Point mutations in a minibinder against a Salmonella cytoplasmic protein

The starting design was an 86-residue helical minibinder that laid its third and fourth helices, and the loop between them, against the strands and neighbouring loops of a cytoplasmic protein from Salmonella. All structures and binding effects here were model predictions, and experiments might show something different.

Target sequence: MEEVNSEFTIVVESDLDKYELIDFLSQGIPDIIKVNSLYLRYENTMITIERNYDWNPKLINVNDGWLYYKYELTVFSMENTSYEYQYELANKIMNALREAGYLAESIW

Starting binder sequence: GFREFVRAVEGEGDPDIARLWEEIYADLAENARDYSERELRRAIKRPYNEFLVLRLEVDDRAESDRLDEILMDGLKAVVDAVKALR

Structure prediction before any mutation:
Amino acid sequence: MEEVNSEFTIVVESDLDKYELIDFLSQGIPDIIKVNSLYLRYENTMITIERNYDWNPKLINVNDGWLYYKYELTVFSMENTSYEYQYELANKIMNALREAGYLAESIW
Amino acid sequence: GFREFVRAVEGEGDPDIARLWEEIYADLAENARDYSERELRRAIKRPYNEFLVLRLEVDDRAESDRLDEILMDGLKAVVDAVKALR
């Protein structure tokens, strides 16, 4: 039974536009590569960035404000990966975002 | 509603994307009528993003922005249509 979590979401509040956020992540995190102008890749795991349907900048600092952050990073693998592999990737992304001063949460 | 959304996507000349939306709606209408709006949106975004990554070779910001707009319109259209089945 090797099927494990192949997808998680990171929500981010940032003043960067989508393409600036893509550049930030690809330039700031080792082994994360920009694919075209649209996606990021880490090995066989893809990262897409979309606006949060529920974005509300007036609510980003309330309890559960992460529900209202501007962007959702959908992180999904094209092959089975372990939970530990996904957890380590999530930490790399979270550390980079939080060290730059952005609000960020991982959603499993 | 949903039919008008699909016709708009077809009218923009992308029948593969319109067909994807039909498949997403059909699956959720059968299997996910009791999902919350957030659960529905997550269930829509995964196959849409997979299609974009695997089937479309988009390398143009204007096309990417249009596909994001289609996603936002489609999220509303599908969520409303699935909830109407309750």
């Amino acid at each position: 039974m090797e099927e494990v979590n192949s997808e998680f979401t990171i929500v981010v509040e940032s003043d960067l536009d989508k393409y600036e956020l893509i550049d930030f992540l690809s330039q700031g995190i080792p082994d994360i590569i920009k694919v075209n102008s649209l996606y990021l890749r880490y090995e066989n795991t893809m990262i897409t960035i979309e606006r949060n349907y529920d974005w509300n900048p007036k609510l980003i600092n309330v309890n559960d404000g992460w529900l209202y952050y501007k962007y959702e990073l959908t992180v999904f693998s094209m092959e089975n990966t372990s939970y530990e592999y996904q957890y380590e990737l999530a930490n790399k992304i979270m550390n980079a975002l939080r060290e730059a001063g952005y609000l960020a949460e991982s959603i499993w | 509603g949903f039919r008008e959304f699909v016709r708009a996507v077809e009218g923009e000349g992308d029948p593969d994307i319109a067909r994807l939306w039909e498949e997403i709606y059909a699956d959720l209408a059968e299997n996910a009528r009791d999902y919350s709006e957030r659960e529905l949106r997550r269930a829509i975004k995964r196959p849409y993003n997979e299609f974009l990554v695997l089937r479309l070779e988009v390398d143009d910001r204007a096309e990417s922005d249009r596909l994001d707009e289609i996603l936002m319109d489609g999220l509303k259209a599908v969520v409303d249509a699935v909830k109407a089945l309750r």

Helix 3 offered basic side chains to the target's Glu7, Glu50, Asp54 and Glu72, then continued over its Tyr39, Met46, Phe76 and Met78. The loop ran beside target Ser37 and Leu38, and helix 4 reached target Lys18, Tyr19 and Tyr53. Each step put one mutation into the parent, meaning the best design up to that point.

Step 1 was R41I, predicted to bind about as well as the parent. In helix 3, binder Arg41 had rested against target Tyr53 and formed a salt bridge with target Asp54. Isoleucine kept the packing without the charge pair, which suggested that this bridge was dispensable. The parent was retained.

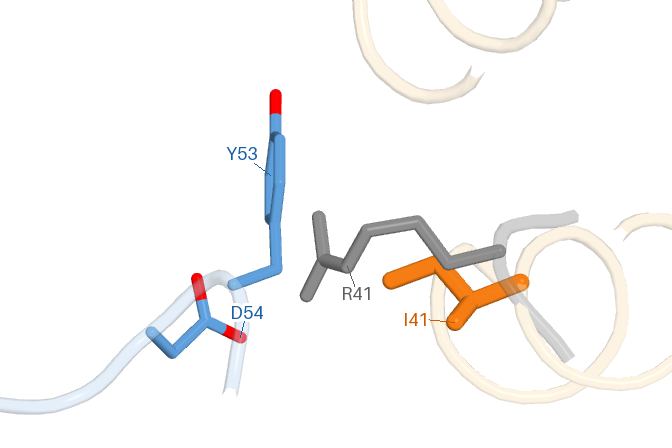
R41I beside target Tyr53 and Asp54, with the old side chain in gray, the new one in orange and target residues in blue. In every panel, a dashed line is a polar contact in that particular model; the description keeps to bonds found in a majority of the models.

With R61H in step 2, the modelled complex appeared more stable than the parent's. Arg61, early in binder helix 4, had leaned on target Tyr19. Histidine did so too, and its backbone added a hydrogen bond to that tyrosine. Binder Val58 and Ser64 gained hydrogen bonds to the backbone of target Ser37, and binder Asp65 settled against Tyr19. A more compact side chain may have let the whole segment seat better. R61H was carried forward.

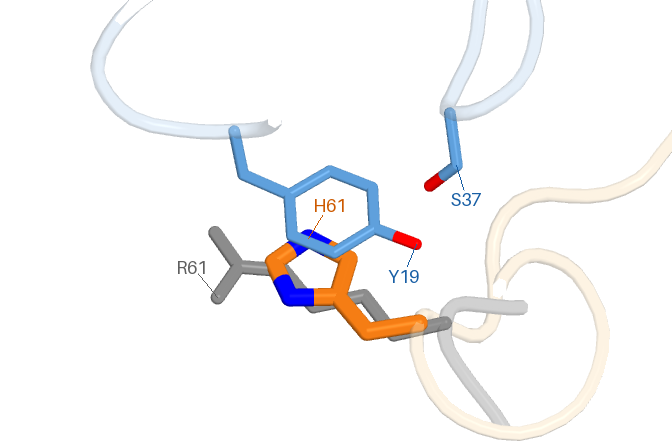
R61H with target Tyr19 and Ser37.

Step 3, D60Q, was classed in the prediction as strongly affinity-reducing. Both the old and new loop residues only grazed target Ser37, so direct contact did not explain the drop. Nearby, binder Val58 lost its backbone bond to Ser37 and its contact with target Leu38, while binder Ser64 traded its hydrogen bond to target Tyr19 for contact with Leu38. Aspartate often stabilizes the turn into a helix, and Asp60 may have been holding the loop in shape. The mutation was dropped.

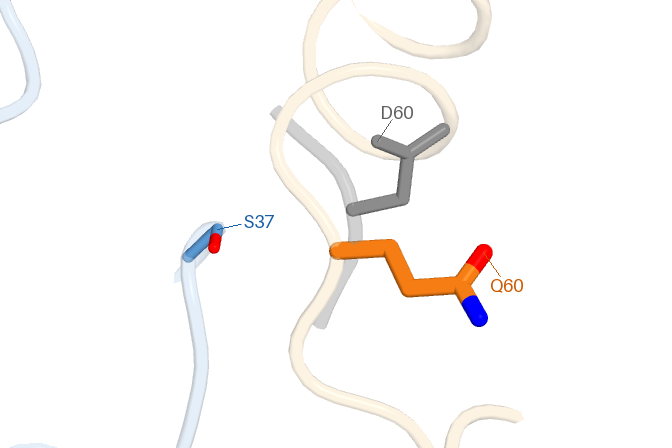
D60Q with target Ser37.

Step 4 predicted that K45T would severely compromise binding. From helix 3, binder Lys45 had formed salt bridges with Glu50 and Glu72 on the target's strands. Threonine, short and uncharged, scarcely reached target Glu50 and Thr74. Losing a long, positive side chain between those carboxylates was the likely cost, and packing gained elsewhere did not make up for it. Lys45 stayed.

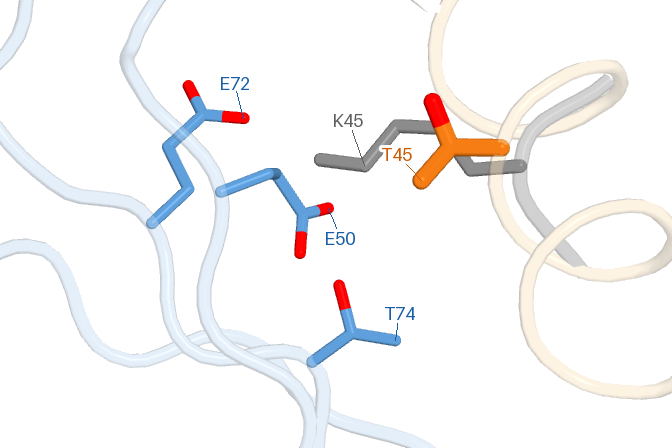
K45T with target Glu50, Glu72 and Thr74.

In step 5, the model suggested that D60E greatly hindered recognition of the target. The variant could not be placed on the target with confidence, so its contacts were unknown. Since glutamate kept the charge and still fared badly, as glutamine had, the loop probably depended on aspartate's shorter geometry. The parent was unchanged.

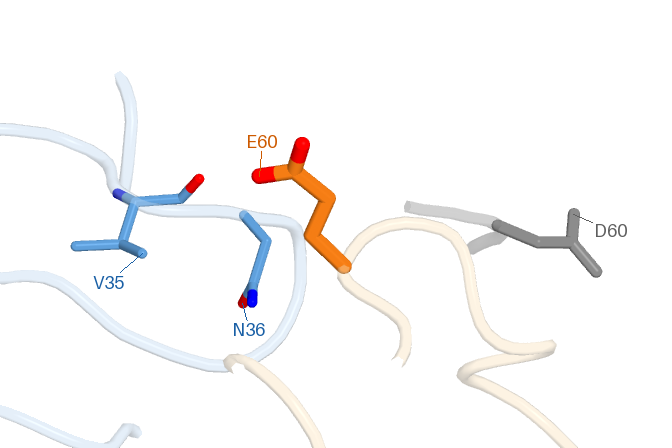
D60E laid onto the parent's pose, with target Val35 and Asn36.

Step 6 modelled E69Y, which appeared to leave binding unaffected. Neither glutamate nor tyrosine at this helix 4 position held a lasting contact with the target, so the aromatic ring seemed to find no surface to use. It was not adopted.

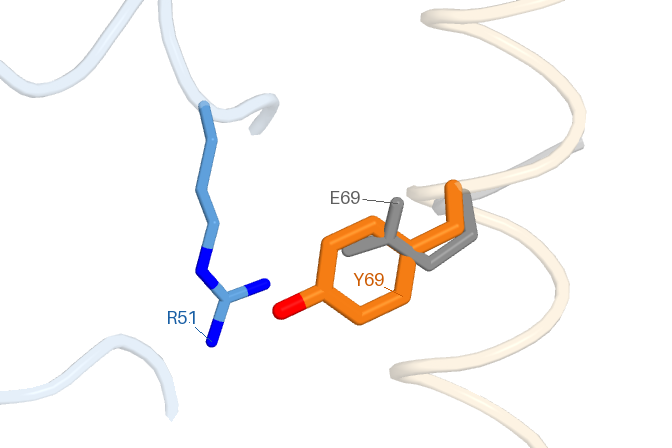
E69Y with target Arg51.

In step 7, R55N was predicted to bind better than the parent. This helix 3 position had no persistent target contact before or after. Elsewhere, binder Arg38 gained packing against target Leu67, and binder Arg46 against target Glu7. Arg46 also lost its hydrogen bond to the backbone of target Ser77, and binder Glu50 came away from target Met78. These mixed shifts gave no clear explanation, and the benefit may have been indirect. R55N joined R61H in the parent.

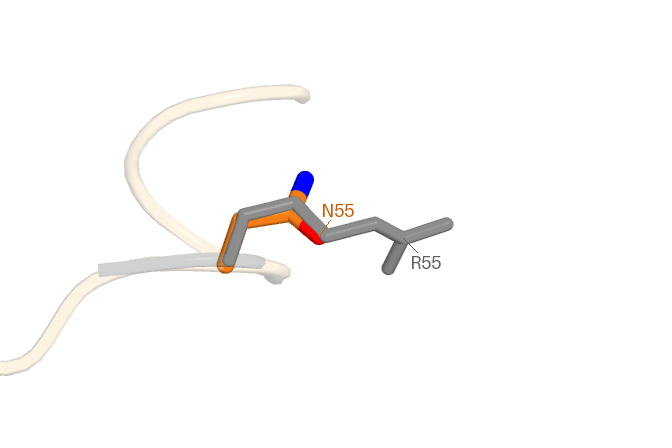
R55N, with no target residue near enough to be drawn.

Carrying D59K in step 8, the computed complex looked as stable as the parent's. The backbone of binder Asp59, in the loop, had hydrogen-bonded to target Ser37, whereas lysine made no sustained contact. Binder Val58 also lost its bond to Ser37. New packing of binder Leu52 against target Leu38, and of binder Ser64 against Ser37, may have compensated. Asp59 was kept.

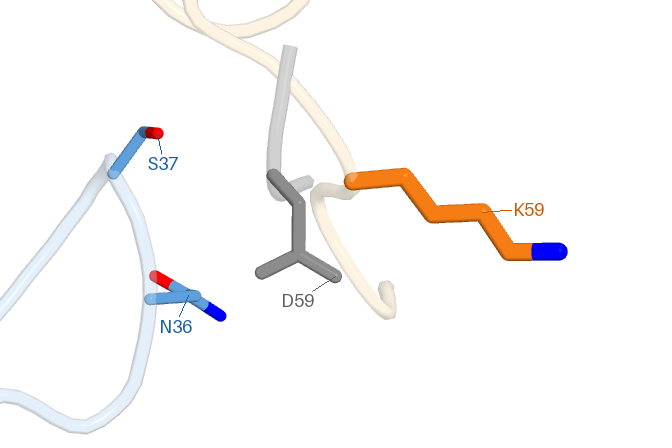
D59K with target Asn36 and Ser37.

The predicted classification for step 9, H61E, was affinity-neutral. Glutamate reproduced both the packing on target Tyr19 and the hydrogen bond made to it from the binder's backbone. That suggested the histidine ring itself was not required for this arrangement. His61 remained in the parent.

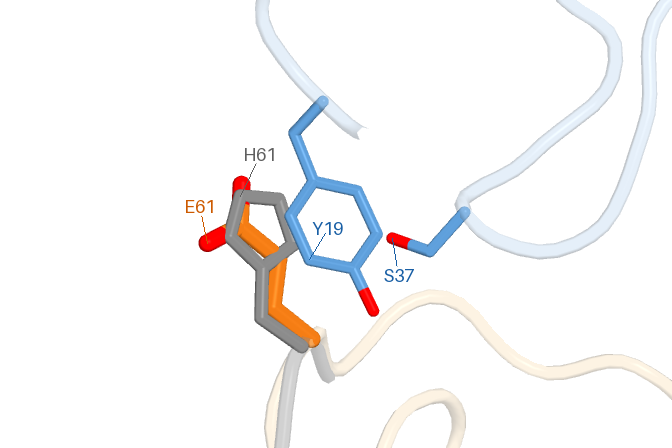
H61E with target Tyr19 and Ser37.

According to the step 10 prediction, R42P would probably leave binding untouched. Binder Arg42, in helix 3, had made a salt bridge with target Glu7 and a hydrogen bond to its backbone, while proline only brushed that residue. Binder Arg46 gained a bond to the backbone of target Ser77, and binder Glu50 met target Met78, possibly offsetting the loss. Proline usually strains a helix, though no net penalty showed here. It was not carried forward.

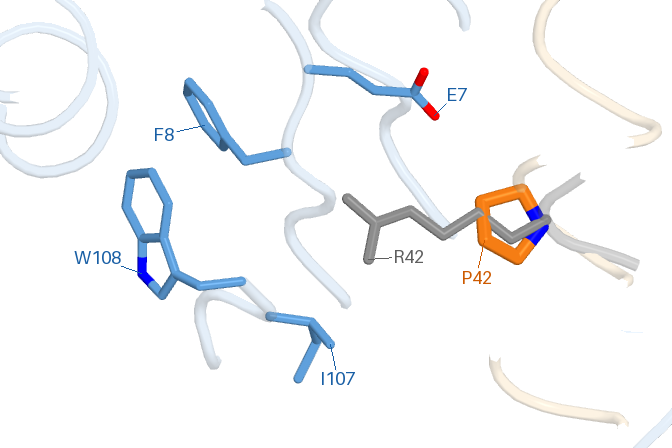
R42P with target Glu7, Phe8, Ile107 and Trp108.

For step 11, the model suggested that R42K did not affect recognition. Lysine preserved the positive charge but made only glancing contact with target Glu7. Charge alone thus seemed insufficient to reproduce arginine's interactions, and their absence seemed to cost little. The parent stood.

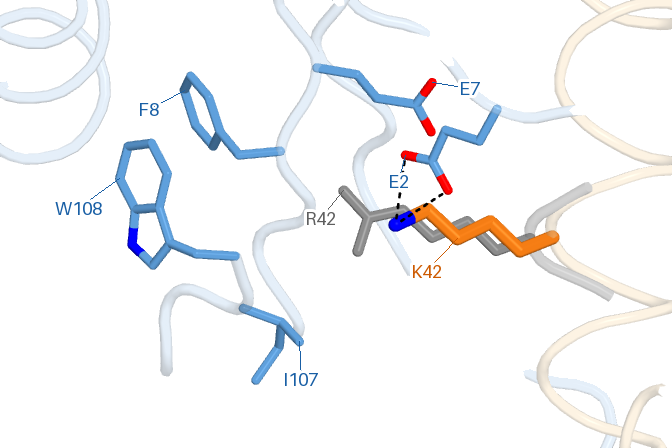
R42K with target Glu2, Glu7, Phe8, Ile107 and Trp108.

The mutation modelled in step 12 was R42A, and binding appeared unchanged. Alanine had no stable contact with the target, and no new contacts arose elsewhere. Together with proline and lysine, it implied that binder Arg42's bonds to target Glu7 added little net stability, as is common for exposed salt bridges competing with water. Arg42 was left in place.

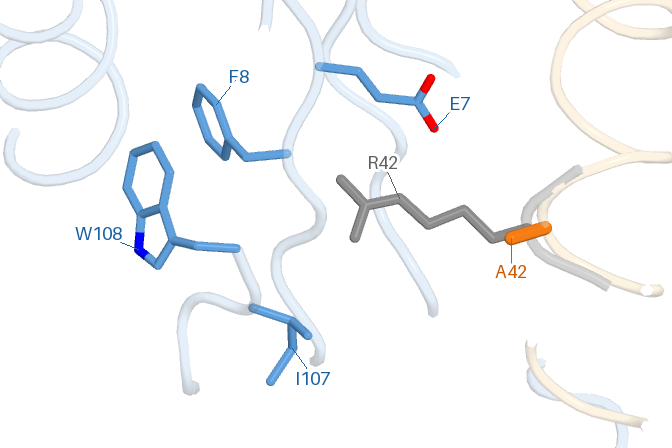
R42A with target Glu7, Phe8, Ile107 and Trp108.

Step 13, E50Y, was expected from the model to bind as well as the parent. Binder Glu50, in helix 3, had lain against target Phe76. Tyrosine covered both Phe76 and target Met78, a reasonable match for a nonpolar patch, but binder Arg46 lost its own contact with Phe76. The gain and loss may have cancelled, and the mutation was set aside.

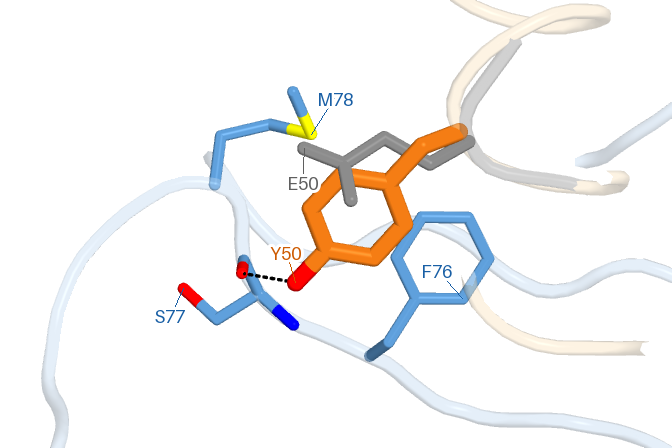
E50Y with target Phe76, Ser77 and Met78.

With V53D in step 14, the predicted complex appeared far less stable than the parent's. Binder Val53, in helix 3, had nestled against target Tyr39 and Met46. Aspartate still touched both, and even added a hydrogen bond to Tyr39 and a salt bridge with the target's Arg41. Those bonds probably could not repay the cost of stripping water from a carboxylate in a largely nonpolar site. Contacts also shifted along the helix, where binder Arg42 lost its salt bridge to target Glu7 and binder Arg46 its packing there. Val53 was retained.

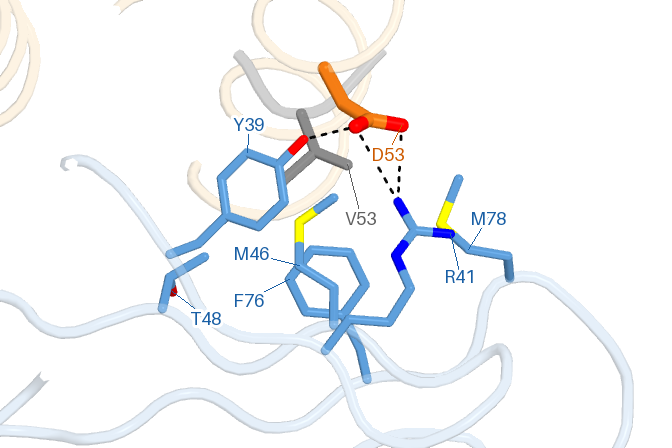
V53D with target Tyr39, Arg41, Met46, Thr48, Phe76 and Met78.

Step 15, D68E, was computed to be affinity-enhancing. In helix 4, binder Asp68 had paired only with target Lys18. Glutamate, longer by a methylene, kept that salt bridge and added another to target Arg51. It also hydrogen-bonded to the Arg51 backbone and packed against target Glu50 and Arg51. The extra reach apparently let one carboxylate serve both basic residues. The parent became R55N+R61H+D68E.

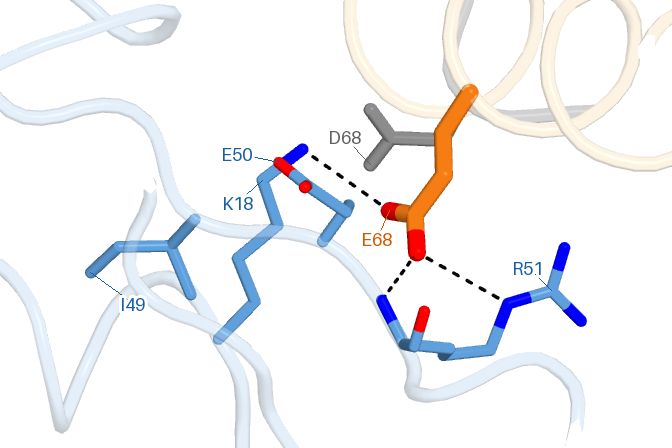
D68E with target Lys18, Ile49, Glu50 and Arg51.

In step 16, the prediction was that S64Y would compromise binding. Binder Ser64, in helix 4, had hydrogen-bonded to target Lys18, Tyr19 and the backbone of Ser37. Tyrosine lay against target Tyr19, Ser37 and Leu38 but made none of those bonds. The binder's loop also rearranged: Val58 lost its hold on Ser37 and Leu38, while Asp59 took up different contacts with Ser37 and target Asn36. The ring was probably too bulky for this small polar site, and it was rejected.

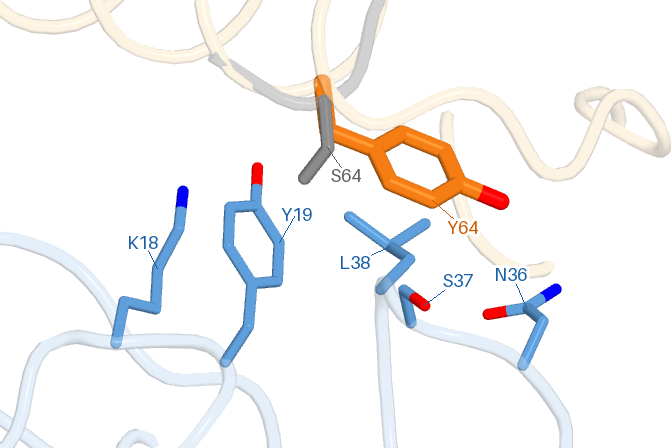
S64Y with target Lys18, Tyr19, Asn36, Ser37 and Leu38.

The model indicated in step 17 that H61N made no appreciable difference to recognition. Asparagine kept the packing and the main-chain hydrogen bond to target Tyr19, and added a bond to target Ser37 without evident benefit. Histidine, glutamate and asparagine all shared this arrangement on Tyr19, perhaps because all are shorter than the original arginine. The parent kept His61.

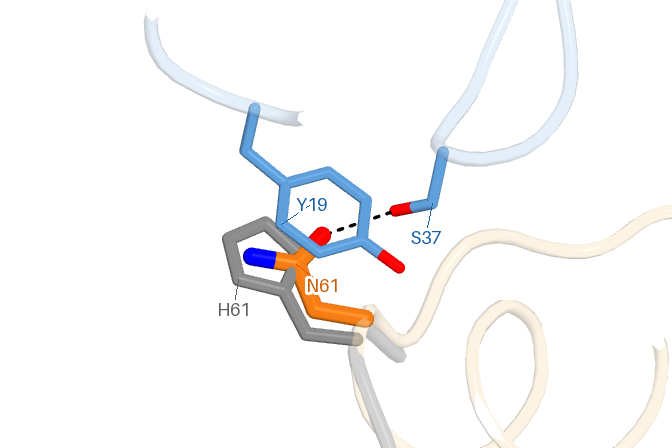
H61N with target Tyr19 and Ser37.

Step 18 modelled E68Y, which appeared to impair binding greatly. Tyrosine preserved the packing against target Glu50 and Arg51 and the bond to the Arg51 backbone, but lost the salt bridges to target Lys18 and Arg51. Binder Glu69 also lost its bridge to Arg51, and binder Leu75 and Glu50 left target Tyr53 and Met78, respectively. With the local packing preserved, negative charge looked like the main requirement at position 68. Glu68 stayed.

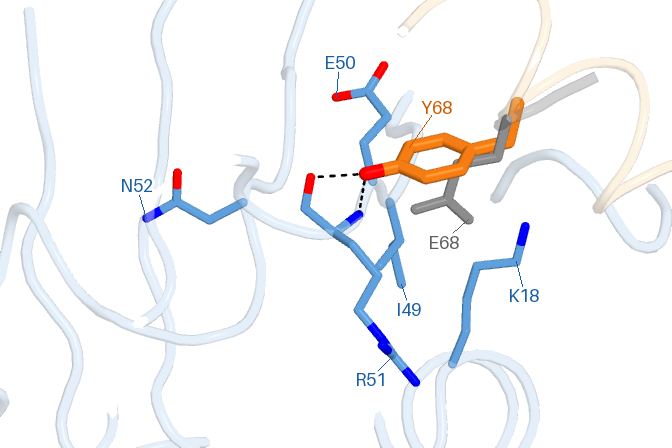
E68Y with target Lys18, Ile49, Glu50, Arg51 and Asn52.

The best design overall was R55N+R61H+D68E, which had a confidently modelled interface and was predicted to bind far better than the start.

Final binder sequence: GFREFVRAVEGEGDPDIARLWEEIYADLAENARDYSERELRRAIKRPYNEFLVLNLEVDDHAESDRLEEILMDGLKAVVDAVKALR

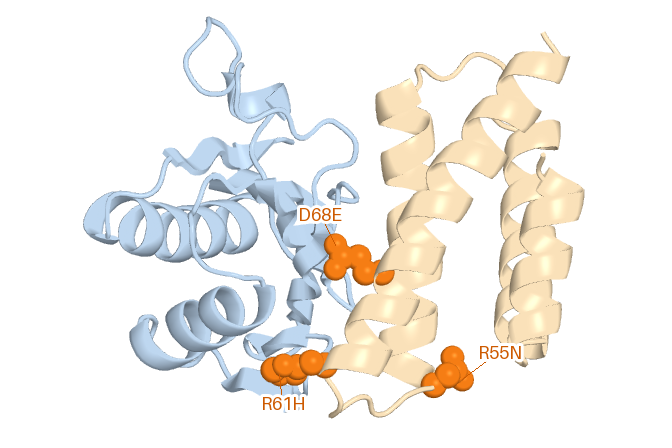
The whole final complex, with the target in pale blue, the binder in pale orange and the side chains that differ from the start as orange spheres.

For a binder to this target, the predictions favored long, charged side chains where they could reach a pair of opposite charges: Lys45 against target Glu50 and Glu72, and Glu68 against target Lys18 and Arg51. They also favored a nonpolar Val53 on target Tyr39 and Met46, and a small, hydrogen-bonding Ser64 among target Lys18, Tyr19 and Ser37. At binder position 61, histidine was preferred to arginine, with glutamate and asparagine serving as well as histidine. Binder Asp60 and Asn55 were favored despite little or no direct contact.

Binder positions 41, 42, 50, 59 and 69 tolerated the mutations tried, without predicted gain. The changes the predictions argued against were replacing Lys45 with a short neutral residue, putting an acid at 53, lengthening Asp60, crowding 64 with a ring and giving up the negative charge at 68.